The target was a DUF1667 domain-containing protein from Thomasclavelia ramosa.

Target sequence: MNDMEVIKLTCINCPLGCALEVRYIDEEYVVTGNRCIRGKKYALAEISNPTRILTTTIRVKNSPYMLSVKSNGGIAKDKIFECIQILKEIEVQAPISMNEIIVANILDSGIDIVATKSIGGDELYG

Starting antibody Fv, with heavy (HC) and light (LC) chains each numbered sequentially: VH: QVQLQQPGAELVKPGASVKVSCKASGYNIKISTIYWVKQRPGQGLEWIGRILVFTDKTNYNQKFKGKATLTVDKSSSTAYMQLSSLTSEDSAVYYCAIWIPRLYYILEYWGQGTSVTVSS VL: DIVMTQSQKFMSTSVGDRVSVTCKASQNLGNRLAWYQQKPGQSPKALIYSASSRFSGVPDRFTGSGSGTDFTLTISNVQSEDLAEYFCQQALTYYLTFGAGTKLELK

Computed backbone of the complex, before any changes:
């Protein structure tokens, strides 16, 4: 039983703007709706570049608590590990407000890492 | 405290090169972007280029492509800017400044500046 | 390039006065604008980030305002130590551009 997820795209390689569909059938990606090989190549490249919302925690200076954070958009799947590695190097200082930008434009992605909760100054070690 | 230490002055001959250092202390340089800024006497501030330390990615102001080369030595926490083929137009104060990626492109910490003088 | 325009090169004022330094951007920045102070012989010092937020240690008499393309740095109750040049900087892109600066002079 295959997962019959259908991905719909519009080809940008010519003014015709072919409506493309990509399916995973019998262990291969099948592209339909293309009128030329460029449309097929476009669809396969698009499906092979997925993104994910990054969620993780950040160290807080002088606190037993970690700060929960998320990306405010999709980060390329193959960049997630690097993003986590740089976030491990970061320590923030309270107070922090919900939705505050912790890392702007992480690794030139155009995507920010934002706080998902607040941490007040009274939640620190003494 | 974050500090950026630069040499105070460099005197160089036309056509030569100079390499200006910027040593960071009190901060994990790996998570920063180092910016370099030129200021000629009585003139404003001009961005030269930046180096994203984590990836070693560089971007240059088009005006300085071929003139400036930016590098970083992570083990010594020292950034470098090399200026090549020096002319009198390159005589200026050169600052390194650090962007810590919490604030959009705000240069929070600045070195004291290096005065480069090009004369024969 | 995003062009930053500070139309006043020099401004004269007196201690205790209120002065406003203006900055106009060629593109909408939202609030991504910084202000710097530079005293003679010194490196620039960051005063304001995100158009209106003061860095720690910056006196309350420094107020940033504006958004989009029009920004103002207001110094109330001007002090003699405020004699400096003031630069705006767009913080929207990594390709930094600065205003030409406004020199504040005491009468």
């Amino acid at each position: 039983m295959n997962d019959m997820e259908v991905i719909k795209l519009t080809c940008i390689n010519c003014p015709l703007g072919c409506a493309l569909e990509v399916r995973y059938i019998d262990e291969e990606y099948v592209v339909t709706g293309n009128r030329c090989i460029r449309g097929k190549k476009y669809a396969l490249a698009e499906i092979s570049n997925p993104t994910r919302i990054l969620t993780t925690t950040i160290r807080v200076k002088n606190s037993p608590y970690m700060l929960s954070v998320k990306s405010n958009g999709g980060i390329a799947k193959d960049k997630i590990f690097e993003c986590i590695q740089i976030l491990k190097e970061i320590e923030v200082q309270a107070p922090i407000s919900m939705n505050e930008i912790i890392v702007a434009n992480i690794l030139d992605s155009g995507i920010d890492i934002v706080a998902t909760k607040s941490i007040g100054g009274d939640e620190l070690y003494g | 405290q974050v500090q950026l230490q630069q040499p105070g002055a460099e005197l160089v001959k036309p056509g030569a090169s100079v390499k200006v250092s910027c040593k960071a202390s009190g901060y994990n340089i790996k998570i920063s972007t180092i910016y370099w800024v030129k200021q000629r006497p009585g003139q404003g501030l001009e961005w030269i280029g930046r180096i994203l330390v984590f990836t070693d990615k560089t971007n240059y102001n088009q005006k300085f492509k071929g003139k400036a080369t930016l590098t970083v030595d992570k083990s010594s926490s020292t950034a470098y800017m090399q200026l090549s083929s020096l002319t009198s137009e390159d005589s200026a104060v050169y600052y390194c400044a650090i962007w810590i990626p919490r604030l959009y492109y705000i240069l929070e910490y600045w070195g004291q500046g290096t005065s480069v003088t090009v004369s024969s | 390039d995003i062009v930053m325009t500070q139309s006043q090169k020099f401004m004269s004022t007196s201690v205790g006065d209120r002065v406003s330094v203006t900055c106009k951007a060629s593109q909408n920045l939202g609030n991504r604008l910084a202000w710097y102070q530079q005293k003679p012989g010194q490196s620039p010092k960051a005063l304001i980030y995100s158009a209106s937020s003061r860095f720690s240690g910056v006196p309350d008499r420094f107020t940033g305002s504006g958004s989009g393309t029009d920004f103002t740095l207001t110094i109330s109750n001007v002090q003699s130590e405020d004699l400096a040049e003031y630069f705006c900087q767009q913080a929207l892109t990594y390709y930094l551009t600065f205003g030409a600066g406004t020199k504040l002079e005491l009468k």

All structures and outcomes here were computed rather than measured, and real binding may differ.

## Candidate 1: HC Pro101

Assessment of HC Pro101→Leu, in CDR-H3, placed it above the baseline in predicted binding. The proline had made a main-chain hydrogen bond with target Ala104. Leucine kept that bond and added a nonpolar contact with target Val103, while HC Arg102 gained a hydrogen bond to the backbone of target Ile101. The larger side chain probably made better use of this hydrophobic stretch of loop. The swap was carried forward.

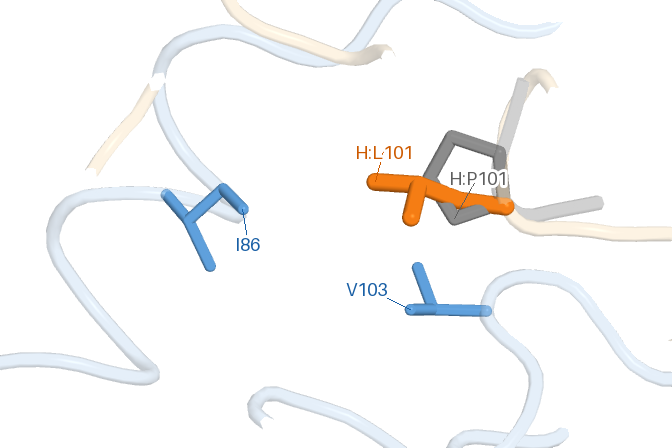
HC Pro101→Leu near target Ile86 and Val103, with the old side chain in gray, the new one in orange and target residues in blue. Each close-up shows one of several predicted models, with close polar atoms joined by dashes; some don't hold up in repeat predictions, and the text doesn't count them.

## Candidate 2: HC Asn28

HC Asn28→Asp, in CDR-H1, left the antibody a far weaker predicted binder. Asparagine had hydrogen-bonded to Glu89 on the target's helix, whereas the variant could not be placed reliably on the target. Aspartate has much the same shape, but it likely removed a hydrogen-bond donor and set one negative charge against another. Asn28 stayed.

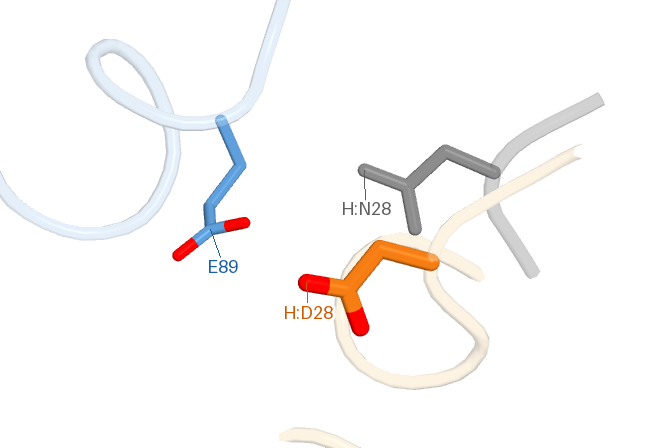
HC Asn28→Asp with target Glu89.

## Candidate 3: HC Phe54

With HC Phe54→Gln installed in CDR-H2, the antibody was expected to be a markedly inferior binder. The ring had rested against Glu82, Gln85 and Ile86 of the target's helix, and without it no dependable binding mode emerged. A flexible, polar amide was presumably a poor cover for Ile86 and the aliphatic parts of its neighbors. The swap was dropped.

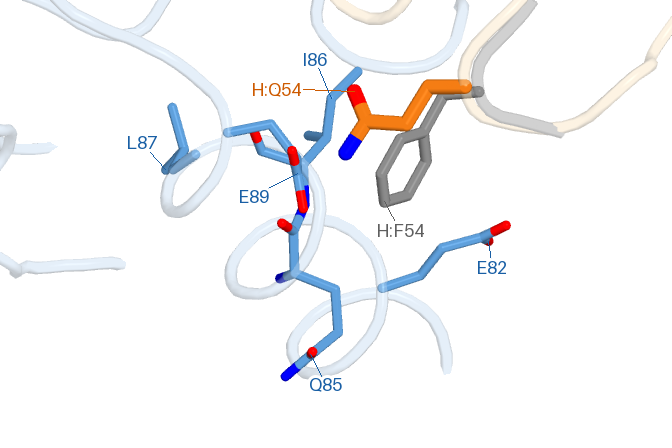
HC Phe54→Gln, laid onto the earlier design's pose, with target Glu82, Gln85, Ile86, Leu87 and Glu89.

## Candidate 4: HC Val53

After HC Val53→Pro, in CDR-H2, modelled binding deteriorated. Neither residue made consistent contact with the target, so the contacts did not explain the loss. Proline may have bent the loop that presents HC Phe54. The baseline kept its valine.

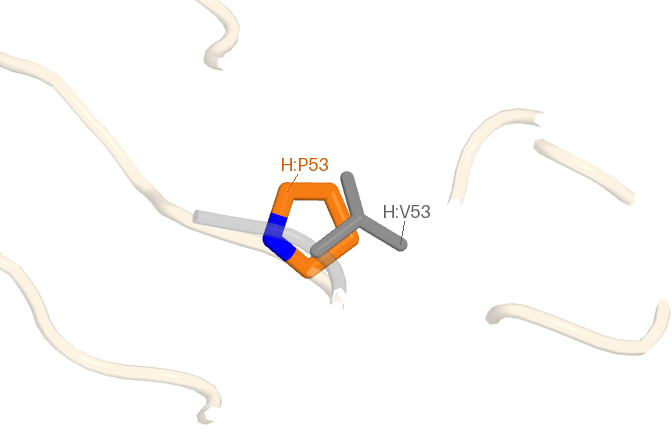
HC Val53→Pro, with no target residue near enough to be drawn.

## Candidate 5: HC Arg102

The HC Arg102→Val variant, altered in CDR-H3, was predicted to bind far less tightly than the baseline. Arginine had formed a salt bridge with target Glu100, hydrogen-bonded to the backbone of target Ile101 and lain against target Ile102. With valine, the position of the antibody became uncertain. A short, nonpolar side chain could supply neither the charge nor the hydrogen bond, which probably accounted for the drop. Arginine was retained.

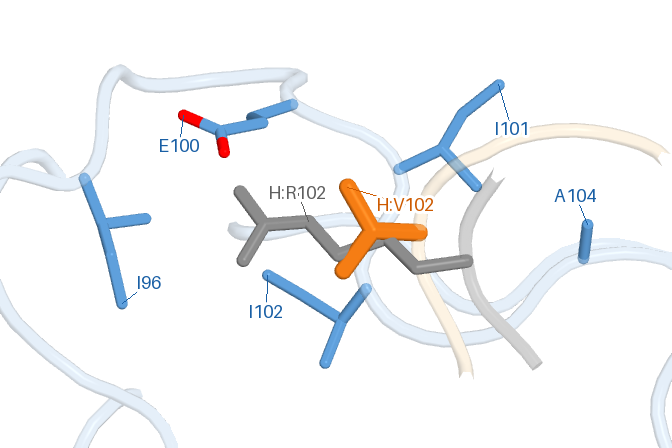
HC Arg102→Val with target Ile96, Glu100, Ile101, Ile102 and Ala104.

## Candidate 6: HC Tyr105

Assessment of HC Tyr105→Glu, in CDR-H3, put its predicted binding below the baseline. Tyrosine had hydrogen-bonded to target Asn105, but glutamate only grazed that residue and target Ala104. HC Arg102 also lost its bond to the backbone of target Ile101. The shorter side chain seemed unable to stand in for tyrosine, and its charge may have been unwelcome on an acidic surface. The swap was set aside.

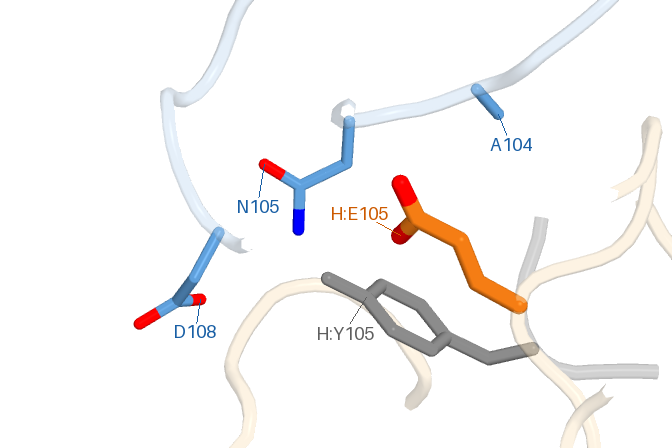
HC Tyr105→Glu with target Ala104, Asn105 and Asp108.

## Candidate 7: HC Arg102

HC Arg102→Ser made the antibody a much weaker binder in the prediction. In place of arginine's hold on target Glu100, Ile101 and Ile102, there was no trustworthy placement of the complex. Serine can hydrogen-bond, but it is short and uncharged, so polarity alone appeared insufficient. The baseline was unchanged.

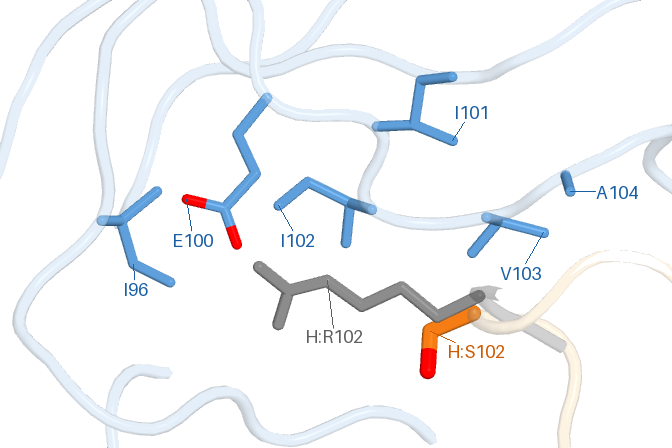
HC Arg102→Ser with target Ile96, Glu100, Ile101, Ile102, Val103 and Ala104.

## Candidate 8: HC Arg102

With HC Arg102→Tyr in place, the antibody was predicted to be an inferior binder, though by less than with valine or serine. Tyrosine only brushed target Ile101, Ile102, Val103 and Ala104, and reproduced neither the salt bridge nor the backbone hydrogen bond. Its bulk may have helped preserve a binding mode without replacing arginine's chemistry. Arginine again stayed.

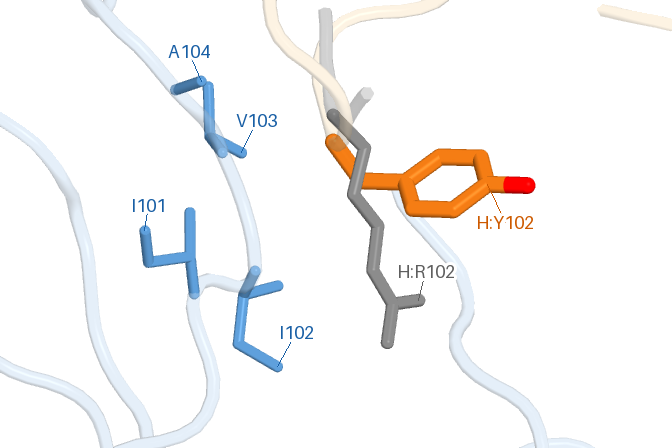
HC Arg102→Tyr, with the old binder laid onto the new pose, beside target Ile101, Ile102, Val103 and Ala104.

## Candidate 9: HC Thr55

Following HC Thr55→Leu, in CDR-H2, computed binding improved. Threonine had made only glancing contact with target Glu82 and Leu107, whereas leucine settled against Leu107. The longer, nonpolar side chain likely closed a gap and extended the hydrophobic patch beside HC Phe54. This swap joined HC Leu101 in the baseline.

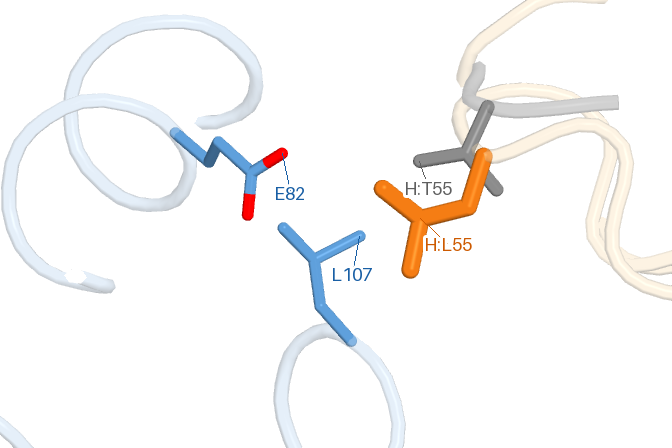
HC Thr55→Leu with target Glu82 and Leu107.

## Candidate 10: HC Ile31

The HC Ile31→Ser variant, changed in CDR-H1, was expected to bind much less tightly than the baseline. Isoleucine had nestled against target Glu89 and Ile90, where the helix gives way to a loop. With serine, the prediction settled on no convincing complex. A small hydroxyl side chain presumably left that nonpolar surface uncovered. The swap was discarded.

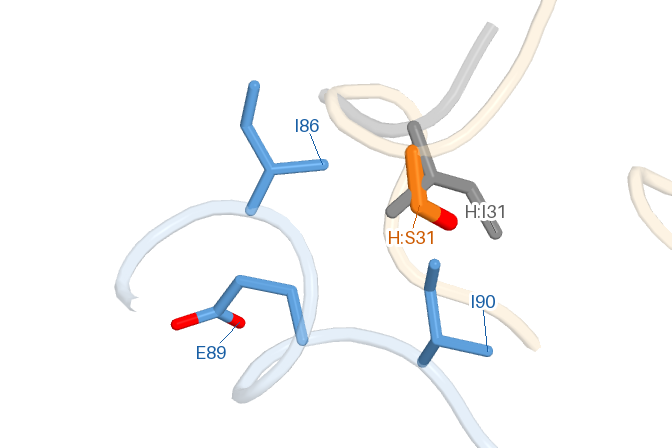
HC Ile31→Ser with target Ile86, Glu89 and Ile90.

## Candidate 11: HC Tyr104

Assessment of HC Tyr104→Pro, in CDR-H3, placed it ahead of the baseline in predicted binding. Tyrosine had contacted target Ala104, Asn105 and Asp112, hydrogen-bonding to the last. Proline stayed against Ala104 and Asn105 but gave up Asp112, and HC Trp99 lost contact with target Ala104. Meanwhile HC Leu55 gained contact with target Glu82, and HC Leu101 with target Ile90.

The gains and losses did not by themselves explain the result. Proline may have stiffened the loop in a shape that seated the leucines better, outweighing the lost hydrogen bond. The swap entered the baseline.

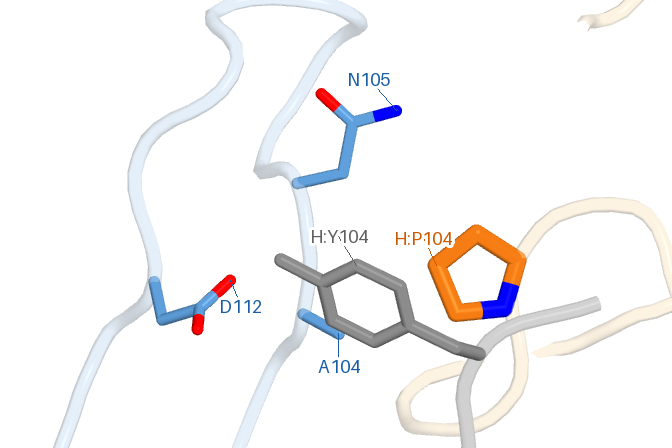
HC Tyr104→Pro with target Ala104, Asn105 and Asp112.

## Candidate 12: HC Arg102

HC Arg102→Ser, now made alongside HC Leu55 and Pro104, left the antibody a weaker predicted binder. The salt bridge to target Glu100 and the backbone bond to target Ile101 disappeared, and serine merely skimmed target Ile101, Ile102 and Ala104. HC Pro104 also slipped away from target Asn105. The penalty was smaller than in candidate 7, perhaps because the two intervening swaps together steadied the interface. Arginine was kept.

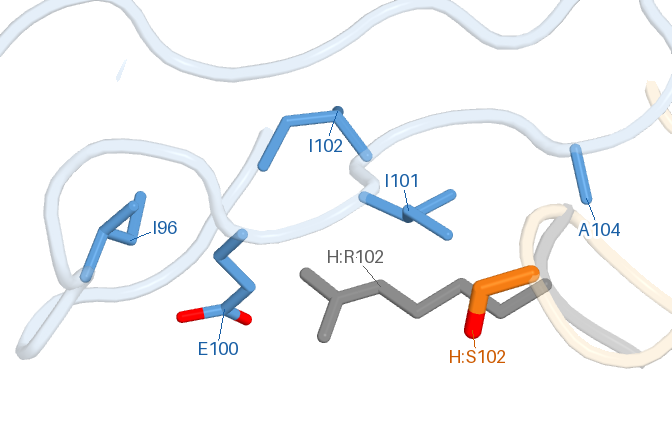
HC Arg102→Ser with target Ile96, Glu100, Ile101, Ile102 and Ala104.

## Candidate 13: HC Leu101

With HC Leu101→Arg installed, the antibody was expected to be a poorer binder. Arginine preserved the main-chain bond to target Ala104, contacted target Val103 and hydrogen-bonded to the backbone of target Ile102. However, leucine's contact with target Ile90 went, and HC Arg102 lost both its salt bridge to target Glu100 and its bond to target Ile101. The new arginine may have crowded or repelled its more valuable neighbor. Leucine remained.

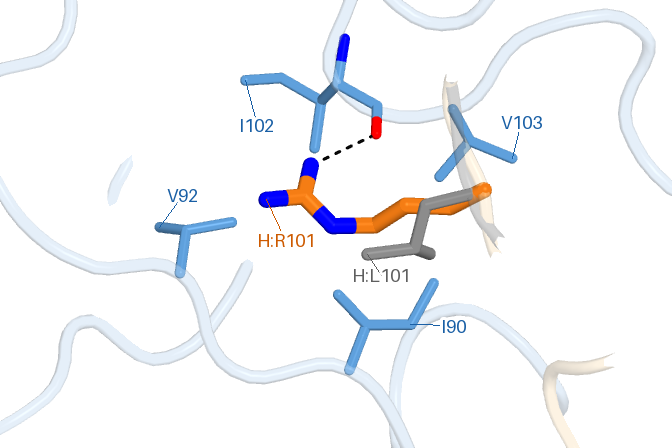
HC Leu101→Arg with target Ile90, Val92, Ile102 and Val103.

## Candidate 14: HC Phe54

After HC Phe54→Met, modelled binding declined. Methionine kept the ring's contacts with target Gln85, Ile86 and Leu107 and added Glu82. New contacts also formed between HC Asn28 and target Glu89, HC Ile31 and target Ile86, and HC Leu55 and target Lys79, so lost contacts could not explain the decline. Taken with the glutamine result, this suggested that the site valued both hydrophobicity and a rigid, flat ring. The swap was not adopted.

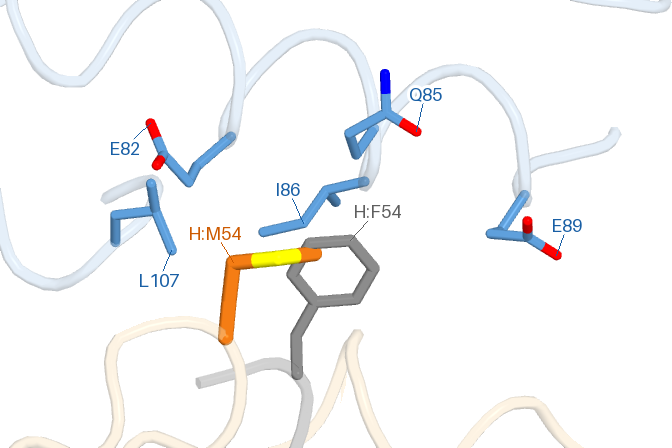
HC Phe54→Met with target Glu82, Gln85, Ile86, Glu89 and Leu107.

## The resulting design

The best design was candidate 11, carrying HC Thr55→Leu, Pro101→Leu and Tyr104→Pro. It was predicted to bind far better than the starting antibody, with moderate confidence in its interface.

Final sequence: VH: QVQLQQPGAELVKPGASVKVSCKASGYNIKISTIYWVKQRPGQGLEWIGRILVFLDKTNYNQKFKGKATLTVDKSSSTAYMQLSSLTSEDSAVYYCAIWILRLPYILEYWGQGTSVTVSS VL: DIVMTQSQKFMSTSVGDRVSVTCKASQNLGNRLAWYQQKPGQSPKALIYSASSRFSGVPDRFTGSGSGTDFTLTISNVQSEDLAEYFCQQALTYYLTFGAGTKLELK

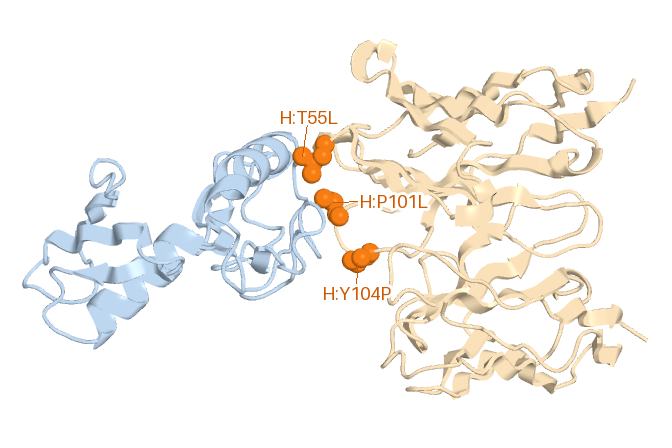
The whole final complex, with the target in pale blue, the binder in pale orange and the side chains that differed from the start as orange spheres.

## What the predictions favored

The HC loops carried the interface, and the LC was never varied. Against the target's Gln85, Ile86, Glu89, Ile90 and Leu107, the predictions favored substantial nonpolar side chains: isoleucine at HC 31, an aromatic ring at HC 54, and leucines at HC 55 and 101.

The target's acidic residues were best met by positive charges or hydrogen-bond donors. HC Arg102, paired with target Glu100, outperformed every replacement tried, and HC Asn28 suited target Glu89. HC Lys30 formed a salt bridge with target Glu89, as HC Arg50 and Lys57 did with target Asp108, although these positions went untested. Along target Ala104 and Asn105, the preferred arrangement was the main-chain bond from HC 101, proline at HC 104 and a hydrogen-bonding tyrosine at HC 105.

The predictions argued against acidic residues at HC 28 or 105, polar replacements at HC 31 or 54, proline at HC 53, and an arginine at HC 101 beside the one at HC 102. Added contacts were no guarantee of improvement, particularly when they came at the expense of the salt bridge to target Glu100.